# Fitting a minibinder to a polymerase beta nucleotidyltransferase domain

This site asks a binder to cover exposed hydrophobic side chains while accommodating the charged groups around them, which are costly to strip of water. The target is a polymerase beta nucleotidyltransferase domain-containing protein from Bacteria candidate phyla, and the binder has 86 residues. Structures and outcomes are computed rather than measured, with each effect judged by comparing predicted interfaces.

Target sequence: MSKADVKKIVKKYAKNLHKSDFPFSAIYLFGSHVTGKARKWSDIDVAVISNKLKGNKEKNILRLWQLRRDIDTRIEPLGFTVREFQNDEDPMVYEIRKTGIRIM

Starting binder: MTLLEKIKEAIKKLAKIYREGINPEERAEKVIEELVKAAVKEFDTADAYNAHMSQLNKHSAPFFDLVKKYAKKGIKIVEKREKARQ

Backbone model:
Amino acid sequence: MSKADVKKIVKKYAKNLHKSDFPFSAIYLFGSHVTGKARKWSDIDVAVISNKLKGNKEKNILRLWQLRRDIDTRIEPLGFTVREFQNDEDPMVYEIRKTGIRIM
Amino acid sequence: MTLLEKIKEAIKKLAKIYREGINPEERAEKVIEELVKAAVKEFDTADAYNAHMSQLNKHSAPFFDLVKKYAKKGIKIVEKREKARQ
């Protein structure tokens, strides 16, 4: 599965979030599909930057996982508020910003 | 102790294990198994376990992939318990 195919899958996921009243500021693809170490069964690691996660975080994280079901179950969303994603001292944020691909 | 605090403790232990370099893979597996044992008790459904453990794993760098690998083993544990209750 090509990087272009993965980008298409992530774009479909982003459109589904939008249609489902889950606003976001940005969507990043990161992990093995970006670094070139992906296998056919590899997860599609997706960072979802959204201030909806400021409130009712546990419910909204579960919602992100529910909304991948009709798109591709390899999608694994990782949620950040805008403020969380601005923190370059967070090693996960640093990795996503440095190596990830902004899809939306 | 919250699950997030348990994750942070596990990351400290993992850092020490890999710094020492003595059977690091075997010792790391045991640390993460203990974390998973605690985590599976916190969730009633496999979907909730998977979603929330995956989200909390954003705090596990530099061990994100290692923790992810073993935490996914808890999905089946919760799923089996979930089905037994139905």

The binder's third helix lies across target Ile61, Leu62 and Trp65 and reaches the strand carrying Leu78 and Phe80. Its fourth helix faces target Met92 and the acidic Asp43, Asp45 and Glu76. All swaps are in the binder, and each variant is made from the parent, the best design so far.

## The third helix and the target's strand

Q55V with K58R makes the modelled interaction far stronger. Binder Lys58 pairs with target Glu84 but sits near the like charge of target Lys57. Arg58 keeps that salt bridge and the packing on target Phe80, adds a bridge to Asp90 and avoids the like charge. Binder Val55 only grazes target Ile61, and both positions give up hydrogen bonds to the target's Gly79 backbone.

Elsewhere, binder Asp47 gains contact with target Gln66, binder Ala61 with target Met92, and binder His52 forms a hydrogen bond to target Glu58. Arginine's broad charged group plausibly suits the neighbouring acids, though neither swap is tested alone. This variant becomes the parent.

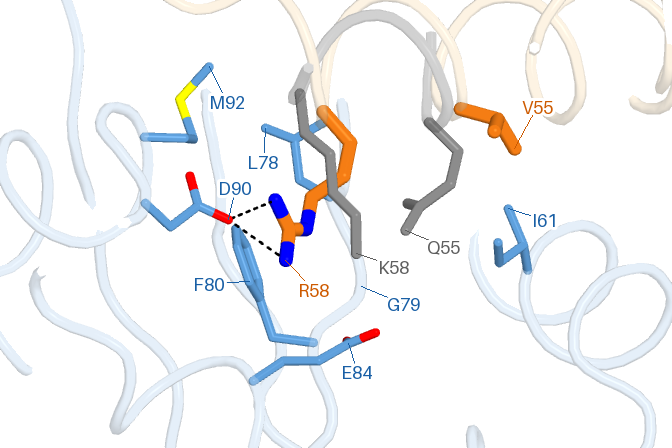
K58R and Q55V near target Ile61, Phe80, Glu84 and Asp90, with old side chains gray, new ones orange and target residues blue. Only one of the repeated predictions is pictured each time, with dashes for its possible hydrogen bonds; the text counts only contacts that most of the models share.

For D47S with R58H, the predicted effect is strongly negative. In the parent, binder Asp47 pairs with target Arg69, and binder Arg58 with target Glu84 and Asp90. The variant has no reliable placement, but serine and a mostly neutral histidine probably cannot replace those charges.

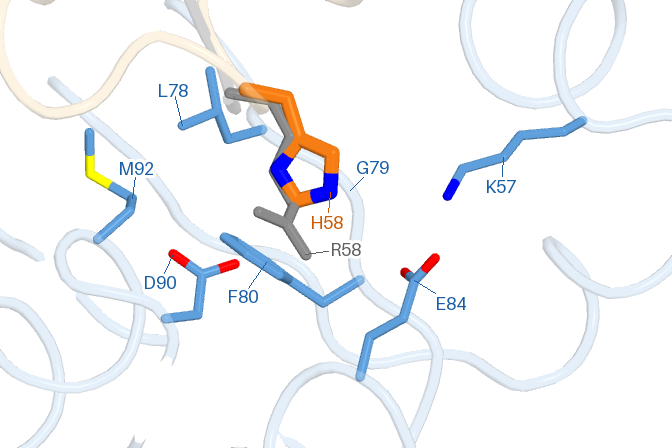
R58H beside target Phe80, Glu84 and Asp90.

## Contacts along both helices

A variant carrying A51L and K72W is expected to be a much weaker binder. Binder Ala51 nestles against target Ile61, Leu62 and Trp65, while binder Lys72 pairs with target Asp43 and Glu76. Leucine may crowd the first site and tryptophan removes a charge from the second, although the new contacts are too uncertain to read.

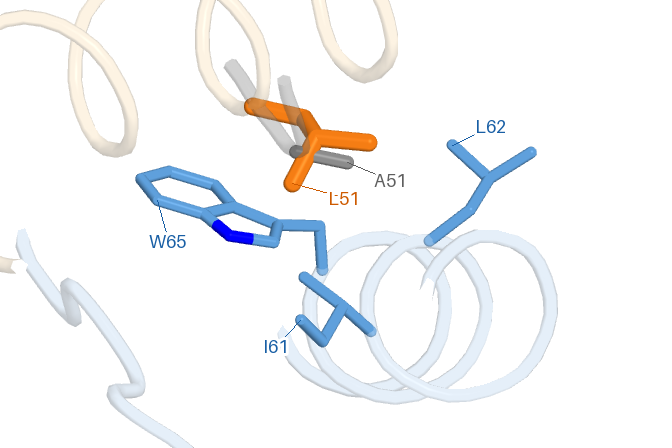
A51L against target Ile61, Leu62 and Trp65.

D47Q with K68H greatly weakens the modelled interaction. The parent's Lys68 bridges to target Asp43, Asp45 and Glu76, and its Asp47 to target Arg69. No dependable complex emerges, suggesting that polarity cannot stand in for charge at one or both positions.

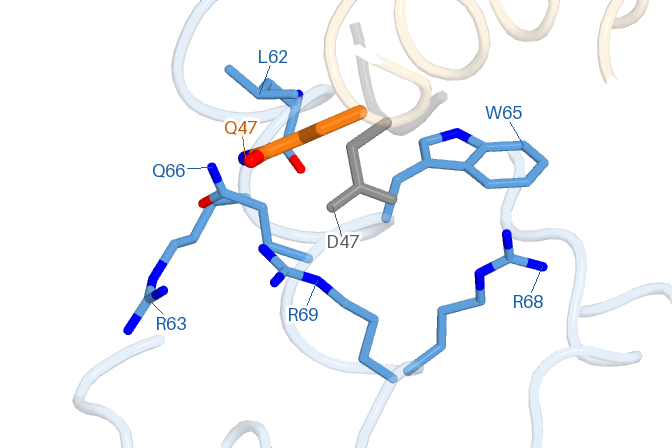
D47Q, overlaid on the parent's pose, near target Gln66, Arg68 and Arg69.

The predicted effect of R58W with F64V is also strongly negative. The parent's Phe64 rests on target Phe30, Asp45 and Met92. Valine may be too short to reach them, and tryptophan cannot make the salt bridges of binder Arg58. Where this variant sits is unresolved.

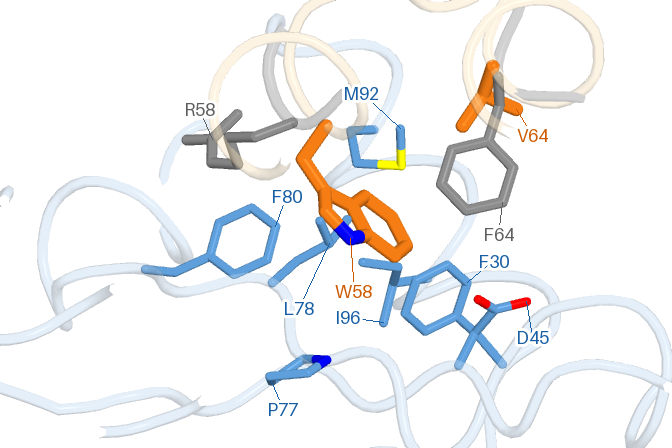
R58W and F64V, overlaid on the parent's pose, near target Phe30, Phe80 and Met92.

With D47L and H52K, the modelled interaction gets far weaker. Leucine removes the charge facing target Arg69, and lysine replaces the histidine that hydrogen-bonds to target Glu58. Lysine could in principle pair with that glutamate, but there is no trustworthy structure in which to check.

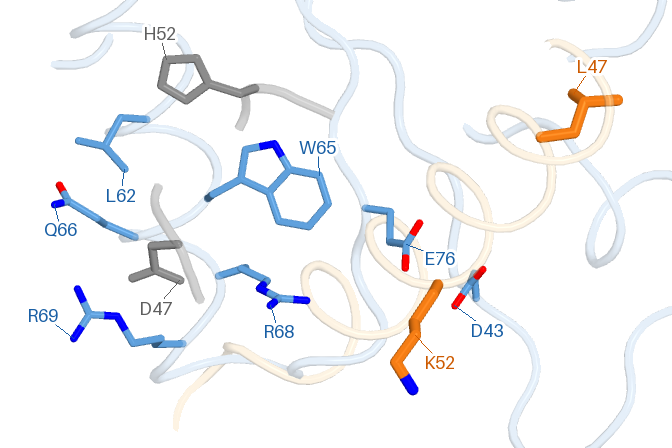
D47L and H52K, overlaid on the parent's pose, with target Trp65, Gln66 and Arg69.

## The fourth helix and the acidic patch

K68F with K72R is expected to give a much weaker binder. Both parent lysines pair with target Asp43 and Glu76. Arginine preserves a charge, whereas phenylalanine offers the acids a nonpolar ring. That makes K68F the likelier cause, though the swaps are not separated and the variant's placement is uncertain.

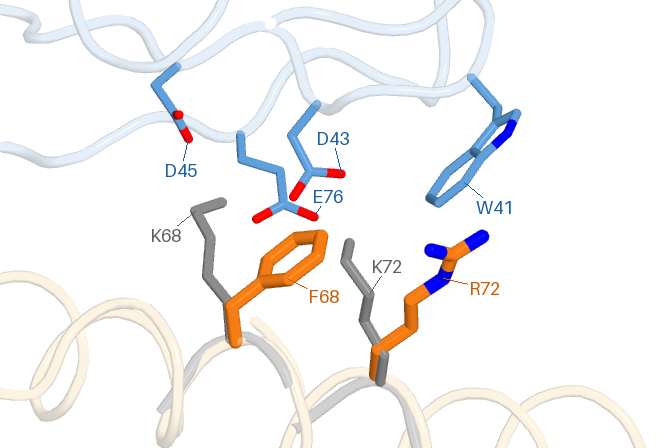
K68F and K72R, overlaid on the parent's pose, near target Asp43, Asp45 and Glu76.

N50K with F64Y has a large negative predicted effect. Binder Lys50 keeps the asparagine's contact with target Trp65 but brings a like charge near target Arg68. Binder Tyr64 retains the ring's packing, adds target Leu78 and hydrogen-bonds to target Asp45. Binder Asp47 also gains a bridge to target Arg68. Repulsion, or the cost of burying a hydroxyl, may outweigh these gains.

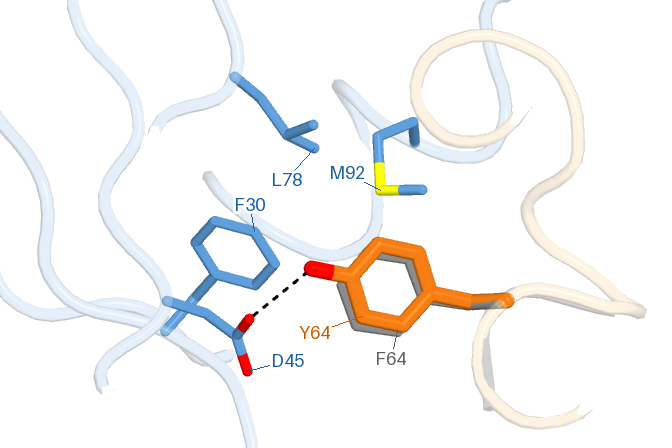
F64Y among target Phe30, Asp45, Leu78 and Met92.

The modelled interaction gets weaker with N50Y and F64K. Binder Tyr50 still lies against target Trp65. Binder Lys64 finds a salt bridge with target Glu95 but abandons Phe30, Asp45 and Met92, and the new pairing probably does not repay the lost packing.

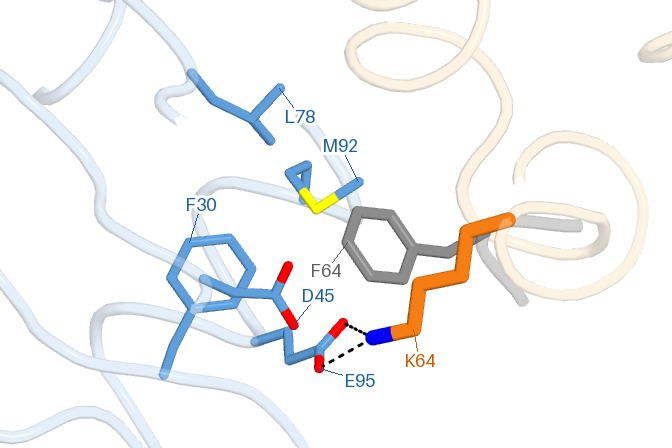
F64K with target Phe30, Met92 and Glu95.

Combining F64L and K68E is expected to produce a far weaker binder. Glutamate would face the target acids that binder Lys68 complements, and leucine offers target Phe30 less surface than a ring does. Repulsion is a reasonable inference, although no settled arrangement confirms it.

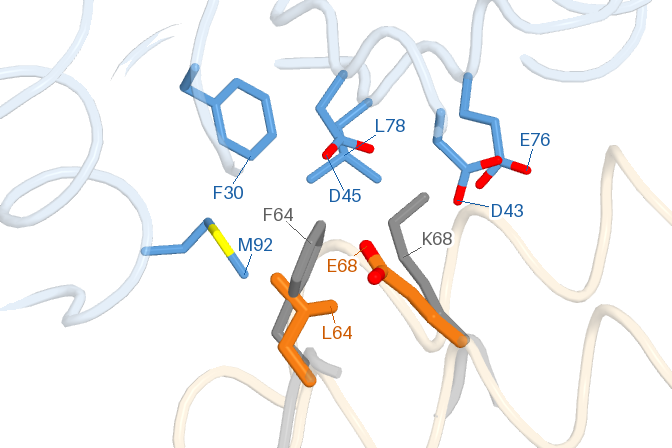
F64L and K68E, overlaid on the parent's pose, near target Phe30, Asp43, Asp45 and Glu76.

## Charges and small residues on the third helix

D47R with R58E makes the modelled interaction much weaker. Both swaps reverse a charge: in the parent's arrangement, binder Arg47 would face target Arg69, and binder Glu58 would face target Glu84 and Asp90. This may explain why the variant cannot be placed reliably.

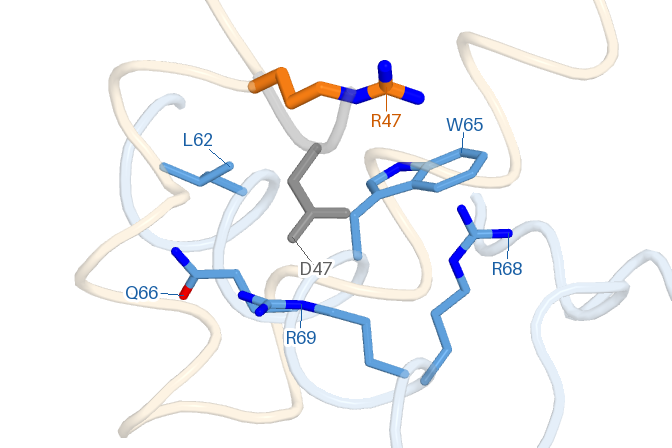
D47R, overlaid on the parent's pose, near target Gln66, Arg68 and Arg69.

For A51G with R58H, the predicted effect is sharply negative. Glycine removes the methyl group touching target Ile61, Leu62 and Trp65 and tends to loosen helices. The docking is again uncertain, as in the earlier variant with R58H, so glycine's own cost is unknown.

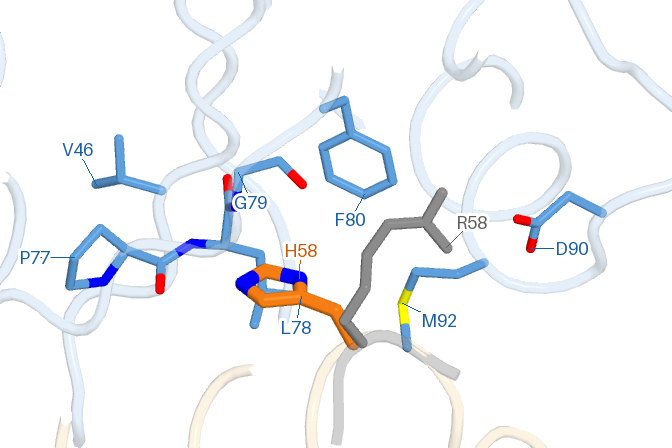
R58H, overlaid on the parent's pose, near target Leu78, Phe80 and Asp90.

## The rim and the hydrophobic patches

L4F with F64Y is expected to be a weaker binder. Binder Leu4 only brushes target Glu58, and Phe4 makes no lasting contact. Binder Tyr64 again keeps its packing and hydrogen-bonds to target Asp45. The contacts do not explain the decline.

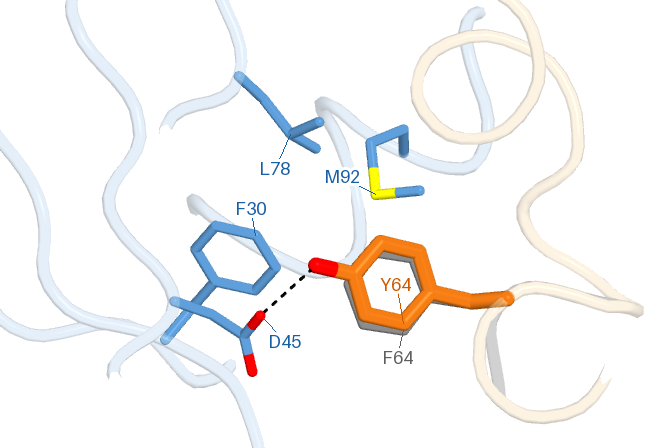
F64Y beside target Phe30, Asp45 and Met92.

With A48V and R58V, the modelled interaction gets far weaker. Binder Ala48 hardly reaches target Leu62, so it has little contact to lose. Removing the binder's Arg58 salt bridges seems the likelier cause, but the predicted complex is too uncertain to tell.

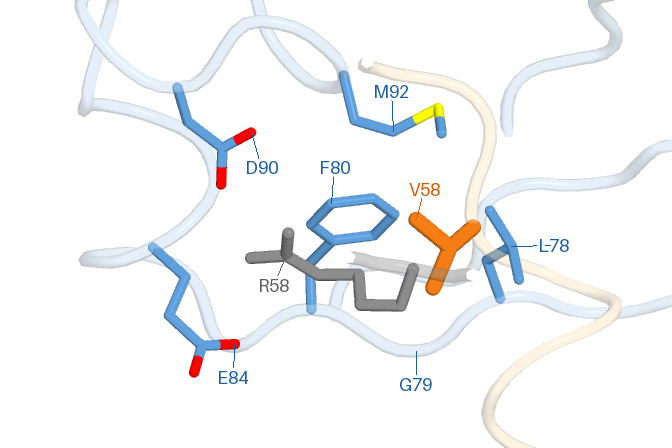
R58V, overlaid on the parent's pose, near target Phe80, Glu84 and Asp90.

A48W with N57K has a positive predicted effect. Binder Trp48 spreads over target Glu58 and Leu62. Binder Lys57, replacing an asparagine that just skims target Met92, pairs with target Glu76 and lies against Leu78.

Binder Leu4 also settles against target Glu58 as binder His52 leaves it, and binder Lys68 gains packing on target Asp43 while losing its bridge to Glu76. Both swaps appear to put underused positions to work, and their shares cannot be separated. This variant becomes the parent.

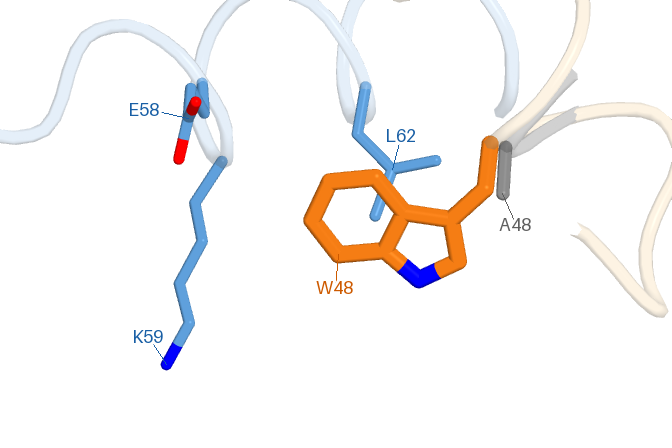
A48W beside target Glu58, Lys59 and Leu62.

S54N with K57M makes the modelled interaction much weaker than the new parent's. Binder Ser54 touches and hydrogen-bonds to target Trp65, whereas Asn54 turns to target Ile61 and the Pro77 backbone. Binder Met57 loses the bridge to target Glu76 and only grazes Leu78 and Met92. Either loss could account for the result.

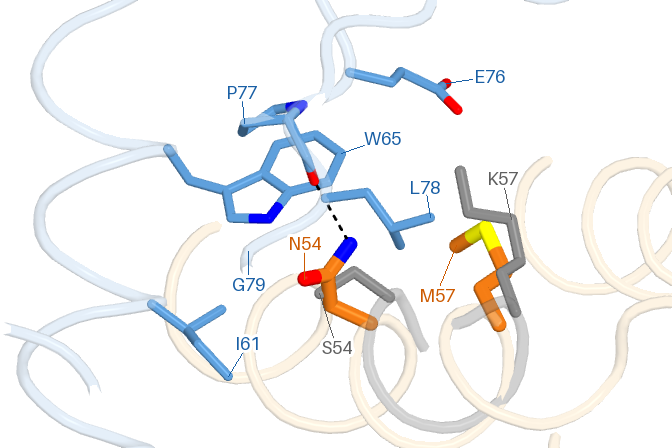
S54N and K57M near target Ile61, Trp65, Glu76 and Pro77.

## The whole interface

The best design carries A48W, Q55V, N57K and K58R. Its interface is confidently predicted, and it is expected to be a far stronger binder than the start.

Final binder: MTLLEKIKEAIKKLAKIYREGINPEERAEKVIEELVKAAVKEFDTADWYNAHMSVLKRHSAPFFDLVKKYAKKGIKIVEKREKARQ

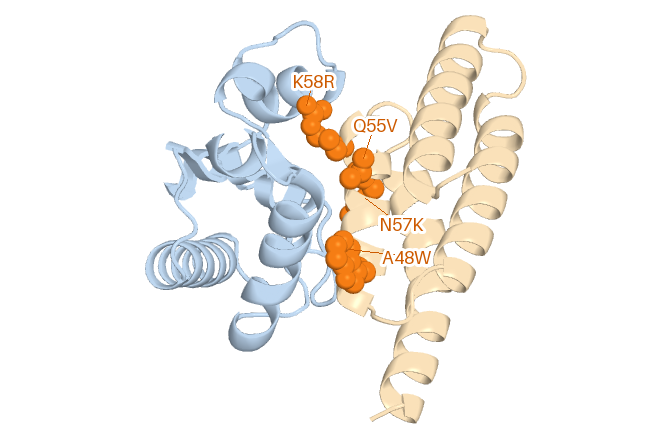
The final complex, with the target pale blue, the binder pale orange and side chains that differ from the start as orange spheres.

## What this target wants

The predictions favor complementary charges around a closely packed centre. On the binder, that means Arg58 for target Glu84 and Asp90, Lys57 for target Glu76, Lys68 and Lys72 for the acidic patch around target Asp43, and Asp47 for target Arg69.

For packing, they favor binder Phe64 against target Phe30 and Met92, and a large ring at binder position 48 over target Glu58 and Leu62. Small side chains appear to suit the centre, with binder Ala51 against target Ile61 and Leu62, and binder Ser54 hydrogen-bonded to target Trp65.

Because every variant pairs two swaps, these single-position preferences remain inferences. The predictions argue against neutralizing or reversing the paired charges, placing a positive side chain near target Arg68, enlarging the small central residues, or replacing binder Phe64, even when the replacement gains a hydrogen bond or salt bridge.